An antibody Fv against a putative gamma-glutamylcyclotransferase

The surface covered by this antibody Fv centered on an acidic loop, flanked by helices bearing a mix of hydrophobic and charged side chains. It belonged to a putative gamma-glutamylcyclotransferase from a Verrucomicrobiales bacterium. Every structure and every verdict on binding here came from computation, with no experimental measurement behind it.

Target sequence: MSCTSEDWTIGIKIARQPYKMNLFIYGTLMVPKIWDTVTLCPDPVSIPGELFHHRIQRVKHGDFPAIVADPDSPSPIPGLVIQNVSVAALDRLDQYEDEFYERVSVSIITEKSTIEAQVYRVPLELANEILSTDLWSLEWFEEEALERYWNRLFA

Starting Fv: VH: QVQLQESGPGLVKPSQTLSLSCTVSGGSVSTAGYLWSWIRQYPGKGLEWIGYIFSGGYTNYNPSLKSRITISQHTSENQFSLKLNSVTVADTAVYYCARQPTGKPIGGAIDIWGQGTMVTVSS VL: QSVLTQPPSASGSPGQSVTISCTGTSSDVGIFNLMSWYQHHPGKAPKLIISENNKRPSGVPDRFSGSKSGNTASLTVSGLQAEDEAEYYCSSKGGGKQLVFGGGTKLTVL

Predicted structure:
Amino acid sequence: MSCTSEDWTIGIKIARQPYKMNLFIYGTLMVPKIWDTVTLCPDPVSIPGELFHHRIQRVKHGDFPAIVADPDSPSPIPGLVIQNVSVAALDRLDQYEDEFYERVSVSIITEKSTIEAQVYRVPLELANEILSTDLWSLEWFEEEALERYWNRLFA
Amino acid sequence: QVQLQESGPGLVKPSQTLSLSCTVSGGSVSTAGYLWSWIRQYPGKGLEWIGYIFSGGYTNYNPSLKSRITISQHTSENQFSLKLNSVTVADTAVYYCARQPTGKPIGGAIDIWGQGTMVTVSS
Amino acid sequence: QSVLTQPPSASGSPGQSVTISCTGTSSDVGIFNLMSWYQHHPGKAPKLIISENNKRPSGVPDRFSGSKSGNTASLTVSGLQAEDEAEYYCSSKGGGKQLVFGGGTKLTVL
């Protein structure tokens, strides 16, 4: 029941409701088996979108990416808005992400609308110590790095 | 070979500030990819994580101690330090500095421990 | 107040195997946490003996092994030797993004 929270009401509509939120993903969590394993919430409701005013780079000494705020970035970061992320899934996501990622609110541009979501990013003051100059792509990750990344985490 | 060595007073009076330094040799406290940590061990008891510093300003502290802790990096001396304010007898412990690699999905294990320094809080 | 539960003691005779358990919640152990084990002889620095659930750092004898199943991590010491008498601690990043330790297990070699 990790994907859904049932809240029931005793005649009053202000009873407890589980927190739900939108999350923008752009990196390793875009691989469905990683998302499913981390969150225990397969087949999430998702919407393609883009994040502006950020840049994406491969982390130093790692196979995964990070983003940092960059108002002058010429290119948006493509990704998915995952809707209705439960508190339980969010707790597991917070554990999956590295110690120095912050989770912050951002605006995501989609085909039909702007959606408010949270995203994991590196604080700008840490960018030079964490990010390499190397590019990261989902295609490269799936083709060249996924097997070793998966085996380190889940084998 | 990176080595860590704690230094500071072995005896501190209640209500005072405990100050410890950790000297890094065979490497640099500024090396990317590491958290520089403090851990303590109570007499005859287990280990307690105190906190860490990364990149000269990014810190994370044990919530139970957070209001009393300051961890700082001193790059010119190749050191990092711990200050623990308003100590009591309950703060008597062996204090270790440590190096902890970062990395997804979580920070790594402590790969290098200092020798430890005994700190007694007593009148 | 350890979030990770270990037996306070364990014992075995030379040449035998001993397994030490470390149990927590899914947030503290679970599938994504990389568990570590430290050996601590009194008066010395703790030593990392298992990282990433089952990896031995260089110089650690292969008679030490680690595993994890569900919310329980295990350290097994096979071919027990007198020098293995020590305190053993498990560790992980807890649900609050802080490093947590088990309460420790004193291993006695009989």

Residues are numbered sequentially along each chain, and antibody residues are marked VH or VL. Each trial was compared with the parent, the best design up to that point.

Trial 1 combined VL F32Q and VL E52D. The phenylalanine had rested against target V38, R92 and Q95, and the glutamate had formed a salt bridge with target R152. Predicted binding was reduced, and the parent stayed. No reliable pose emerged, so either the lost ring or the shorter acid could have been responsible.

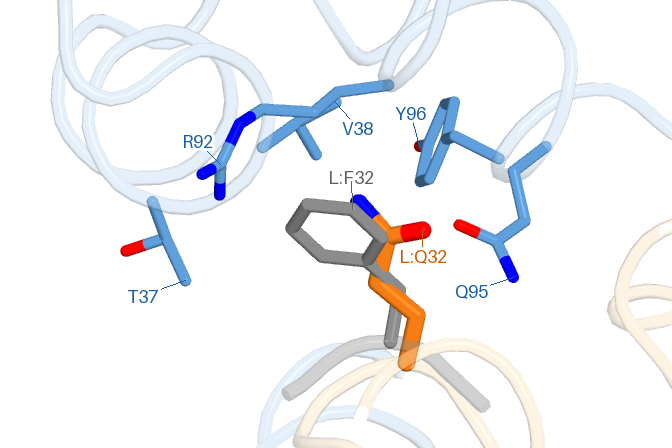
VL F32Q near target V38, R92 and Q95, with the old side chain gray, the new one orange and target residues blue. Each close-up shows one of several predicted models, with close polar atoms joined by dashes; the text follows the consensus of the predictions, so the two can differ.

Trial 2 made VL Q98N, shortening a CDR-L3 glutamine that had no lasting target contact. The mutation was computed to be unfavorable and was dropped. The complex could not be modelled with confidence, and the contacts offered no explanation.

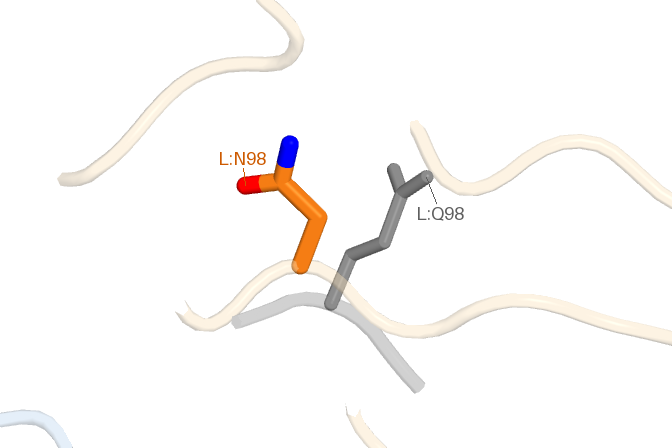
VL Q98N, with no target residue close enough to draw.

Trial 3 tested VH P105G in CDR-H3, where proline lay against target Y96 and L153. Predicted binding was essentially unchanged, and the parent was kept. Glycine only grazed L153, suggesting that the ring's packing added little in this parent.

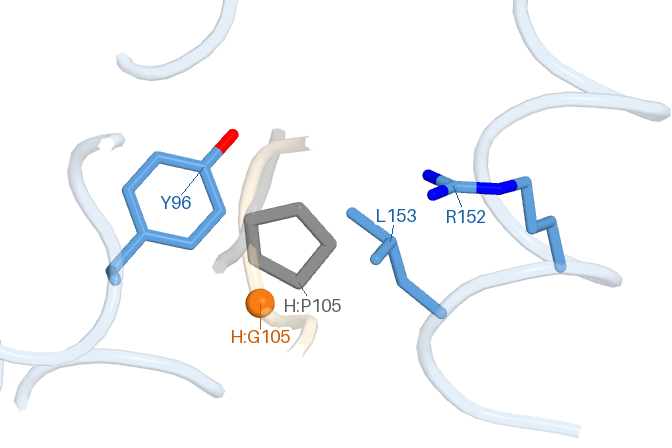
VH P105G beside target Y96, R152 and L153.

Trial 4 paired VL N33E with VL K93R. The asparagine had hydrogen-bonded to target Q95, and the lysine had touched target E99. The variant was about level by the score and was not adopted. The glutamate barely reached Q95 and the arginine skimmed target E97, D98 and E99, while new packing of VH F54 against target E129 may have compensated.

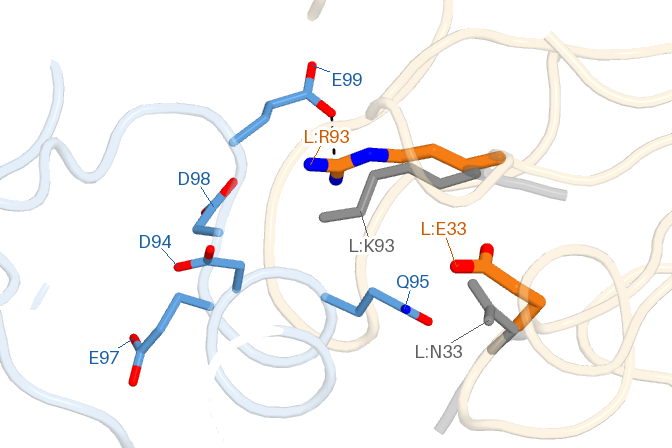
VL K93R and VL N33E with target Q95, E97, D98 and E99.

Trial 5 introduced VH T31S and VH G33F at CDR-H1 positions that lacked steady target contacts. The modelled interface improved, and this became the parent. The phenylalanine settled against target F100 and E129, while the serine only brushed E129. VH A32 gained a backbone hydrogen bond to E129 and contact with target I130, though VH S55 lost its bond to E129. Added aromatic packing was the likely benefit, but neither mutation was tested alone.

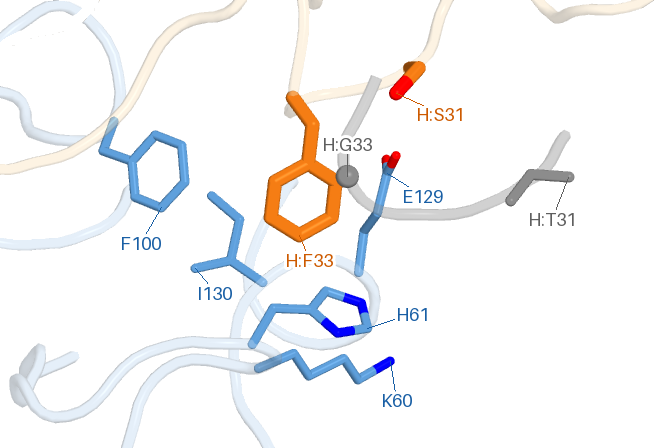
VH G33F and VH T31S near target F100, E129 and I130.

Trial 6 made VH F33S and VL E52W, replacing that ring against target F100 and E129 and the acid paired with target R152. Predicted binding was sharply reduced, and both were discarded. There was no dependable pose to inspect, but losing packing and a salt bridge together was a plausible cause.

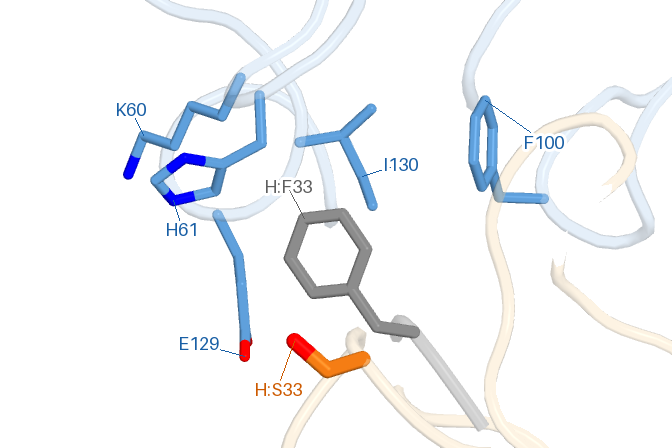
VH F33S near target F100, E129 and I130.

Trial 7 combined VH G107H, at a position without steady target contact, with VL I31Q, where isoleucine touched target V38 and R92. The variant was inferior by the score, so the parent stood. Histidine found no partner, glutamine only skirted target T37, L153 and F154, and VH Y52 lost its hydrogen bond to target E99. A polar amide may have been a poor substitute for the isoleucine's hydrophobic packing.

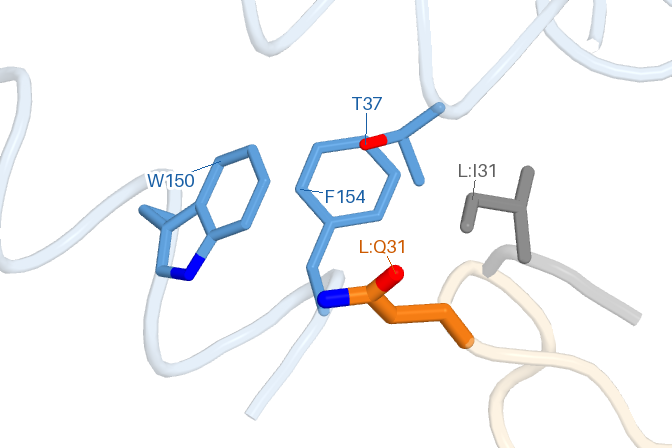
VL I31Q near target T37, W150 and F154, with the old binder laid onto the new pose.

Trial 8 tested VL F32W and VL K97H. The phenylalanine lay against target Y96, while the lysine touched target D94 and Q95 and formed a salt bridge with E99. The pair was computed to be strongly unfavorable and was dropped. With the pose uncertain, crowding by tryptophan and the loss of positive charge were both possible reasons.

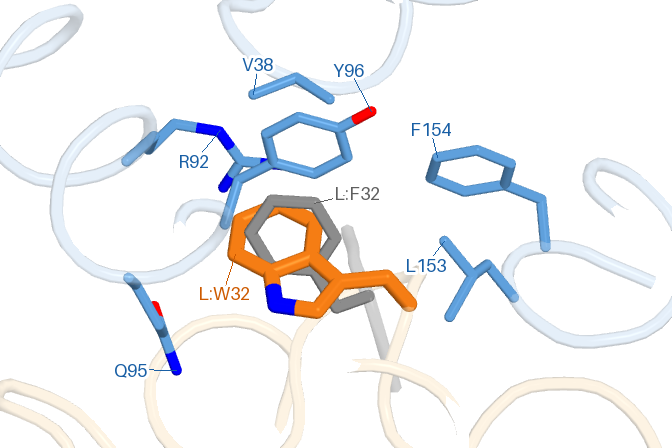
VL F32W among target V38, Y96, L153 and F154.

Trial 9 made VH Y58K in CDR-H2, where tyrosine had only glancing contact with target P123 and E125. Predicted binding was greatly improved, and the mutation was carried forward. Lysine lay along target E99 and hydrogen-bonded to its backbone. A flexible, positive side chain probably suited this acidic neighborhood better than a barely engaged ring.

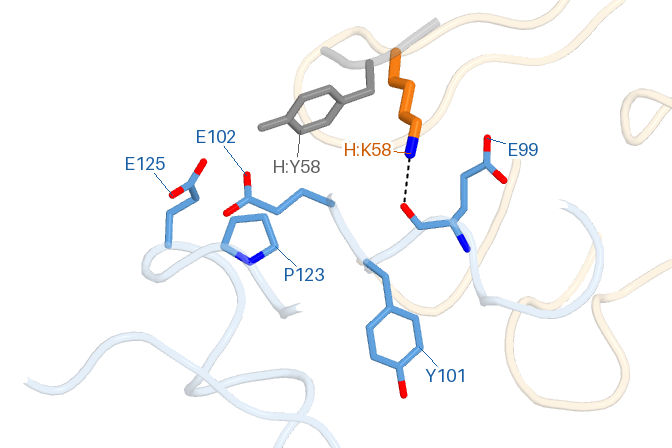
VH Y58K with target E99, Y101, P123 and E125.

Trial 10 combined VH S31E and VH G103A. The serine had hydrogen-bonded to target E129, and the glycine backbone to target D98. Superior by the score, this variant became the parent. Alanine kept the backbone bond, glutamate hardly touched E129, and VH F33 shifted from E129 onto target V59, K60 and F100. That better seating may explain the gain, though it could not be assigned to either mutation.

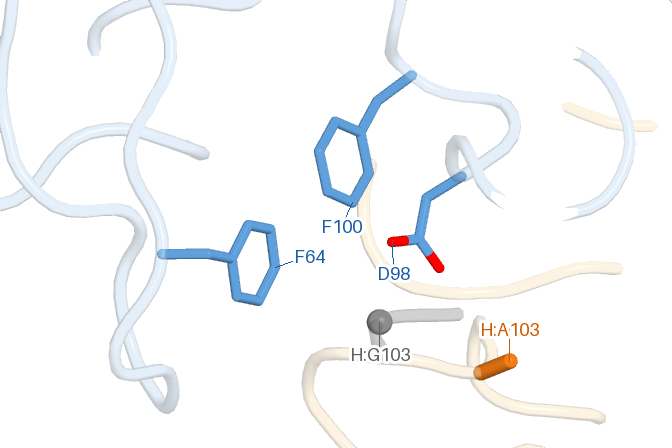
VH G103A beside target F64, D98 and F100.

Trial 11 paired VH F33D with VH A103F. The original ring had contacted target V59, K60, H61, F100 and I130, and the alanine backbone had bonded to target D98. The modelled interface deteriorated, and the parent was retained. The D98 bond survived, but aspartate barely reached I130 and VL K93 lost its salt bridge to target E99. A small acid was probably ill suited to this largely nonpolar patch.

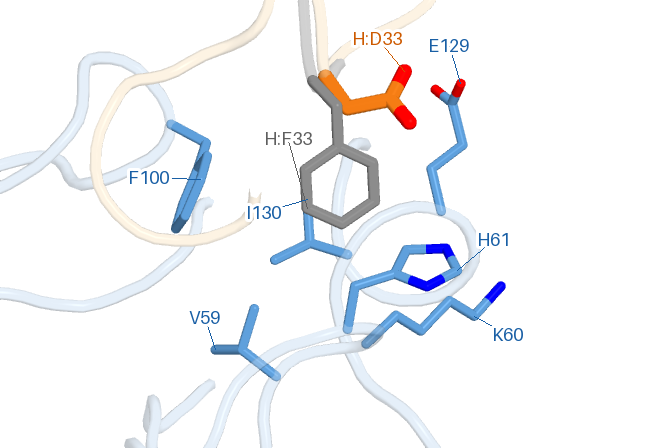
VH F33D among target V59, K60, H61, F100 and I130.

Trial 12 introduced VH S55L and VL N33Y. The serine had grazed target L126, while the asparagine had touched target F154 and hydrogen-bonded to the backbone at L153 and A155. Predicted binding was reduced, and neither was kept. Leucine packed against L126, but tyrosine made no stable contact. The lost bonds at the target's C-terminus likely outweighed the added packing.

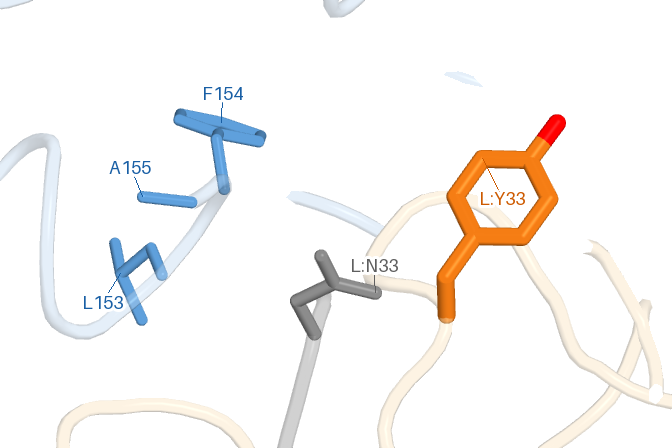
VL N33Y beside target L153, F154 and A155.

Trial 13 made VH A32M and VH F33N. The alanine had nestled against target L126, E129 and I130, next to the ring's patch around target F100. The result was far inferior by the score and was set aside. Methionine still touched L126 and E129 but lacked the backbone bond to E129, asparagine lost hold of the patch, and VH A103 lost its bond to target D98. Disruption in CDR-H1 seemed to spread to CDR-H3.

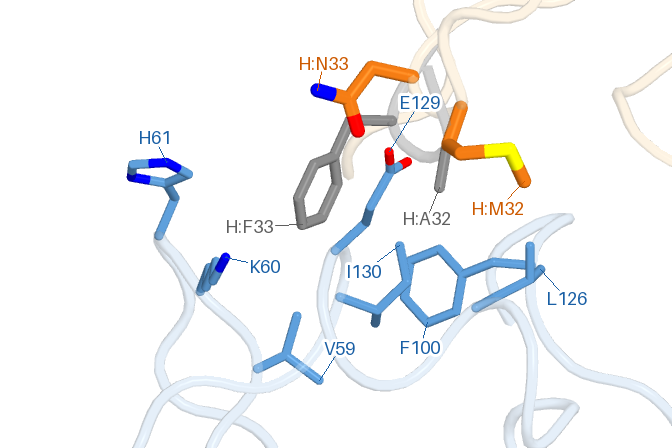
VH A32M and VH F33N near target F100, L126, E129 and I130.

Trial 14 tested VL I31T, where isoleucine now lay against target R92, Q95 and Y96. The modelled interface deteriorated badly, leaving the parent in place. Threonine made only faint contacts, and VL F32, N33 and K93 lost interactions with target L153, A155 and E99, respectively. The larger hydrophobic side chain may have steadied the surrounding VL loops, consistent with trial 7.

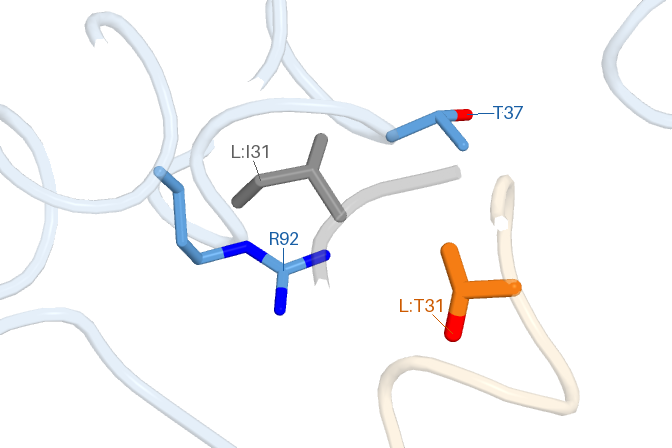
VL I31T near target T37 and R92, with the old binder laid onto the new pose.

Trial 15 made VL G30D at a glycine that just brushed target Q95. The mutation was computed to be roughly neutral and was not retained. Aspartate only grazed target R92, so the position was probably too peripheral to matter much.

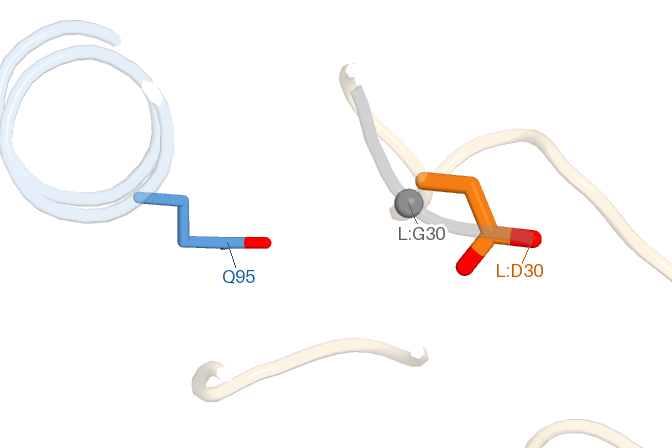
VL G30D beside target Q95.

Trial 16 combined VH K104P and VL N33S. The lysine had touched target F64, Y96 and L153, formed a salt bridge with E97, and made backbone hydrogen bonds to D98 and R152. The asparagine had held the target's C-terminus. Predicted binding was much reduced, and the parent stayed. Proline kept only the F64 contact and the R152 bond, while serine had no steady partner. Proline lacks both a charge and a backbone NH, which likely mattered, although either mutation could have contributed.

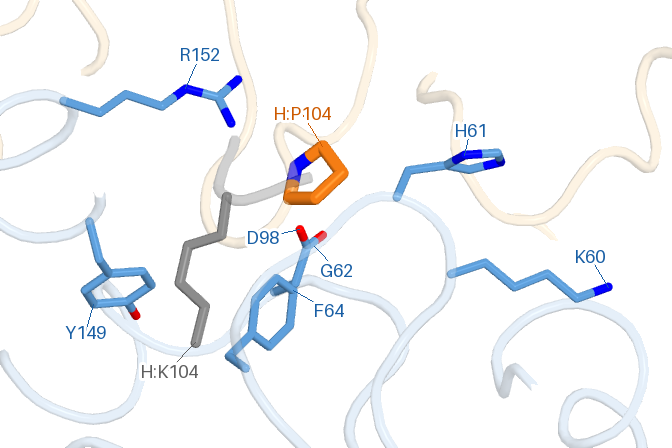
VH K104P near target F64, D98 and R152.

The best design overall came from trial 10 and differed from the start by VH T31E, G33F, Y58K and G103A. Its predicted binding was far better than the start's, and its interface was modelled with confidence.

Final Fv: VH: QVQLQESGPGLVKPSQTLSLSCTVSGGSVSEAFYLWSWIRQYPGKGLEWIGYIFSGGKTNYNPSLKSRITISQHTSENQFSLKLNSVTVADTAVYYCARQPTAKPIGGAIDIWGQGTMVTVSS VL: QSVLTQPPSASGSPGQSVTISCTGTSSDVGIFNLMSWYQHHPGKAPKLIISENNKRPSGVPDRFSGSKSGNTASLTVSGLQAEDEAEYYCSSKGGGKQLVFGGGTKLTVL

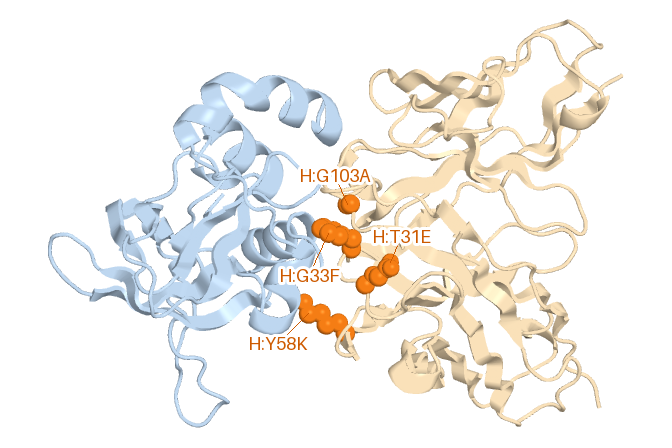
The final complex, with the target pale blue, the binder pale orange and side chains that differ from the start as orange spheres.

Against this target, the predictions favored lysines and hydrogen-bond donors around the acidic loop. VH K104 paired with target E97, VL K93 and K97 paired with target E99, and VH Y52 and K58 added hydrogen bonds, with K58 giving the one gain traced to a single mutation. Beside the loop, they favored an aromatic ring at VH 33 against target F100 and I130, next to a small residue at VH 32. In VL, the preferred arrangement had isoleucine at 31 and phenylalanine at 32 against target Y96, asparagine at 33 on the target's C-terminal backbone, and glutamate at 52 opposite target R152.

The predictions argued against polar replacements at VH 33 or VL 31, and against giving up the lysines at VH 104 or VL 97. Among these, only VL 31 was mutated alone, so the other warnings rested on paired mutations.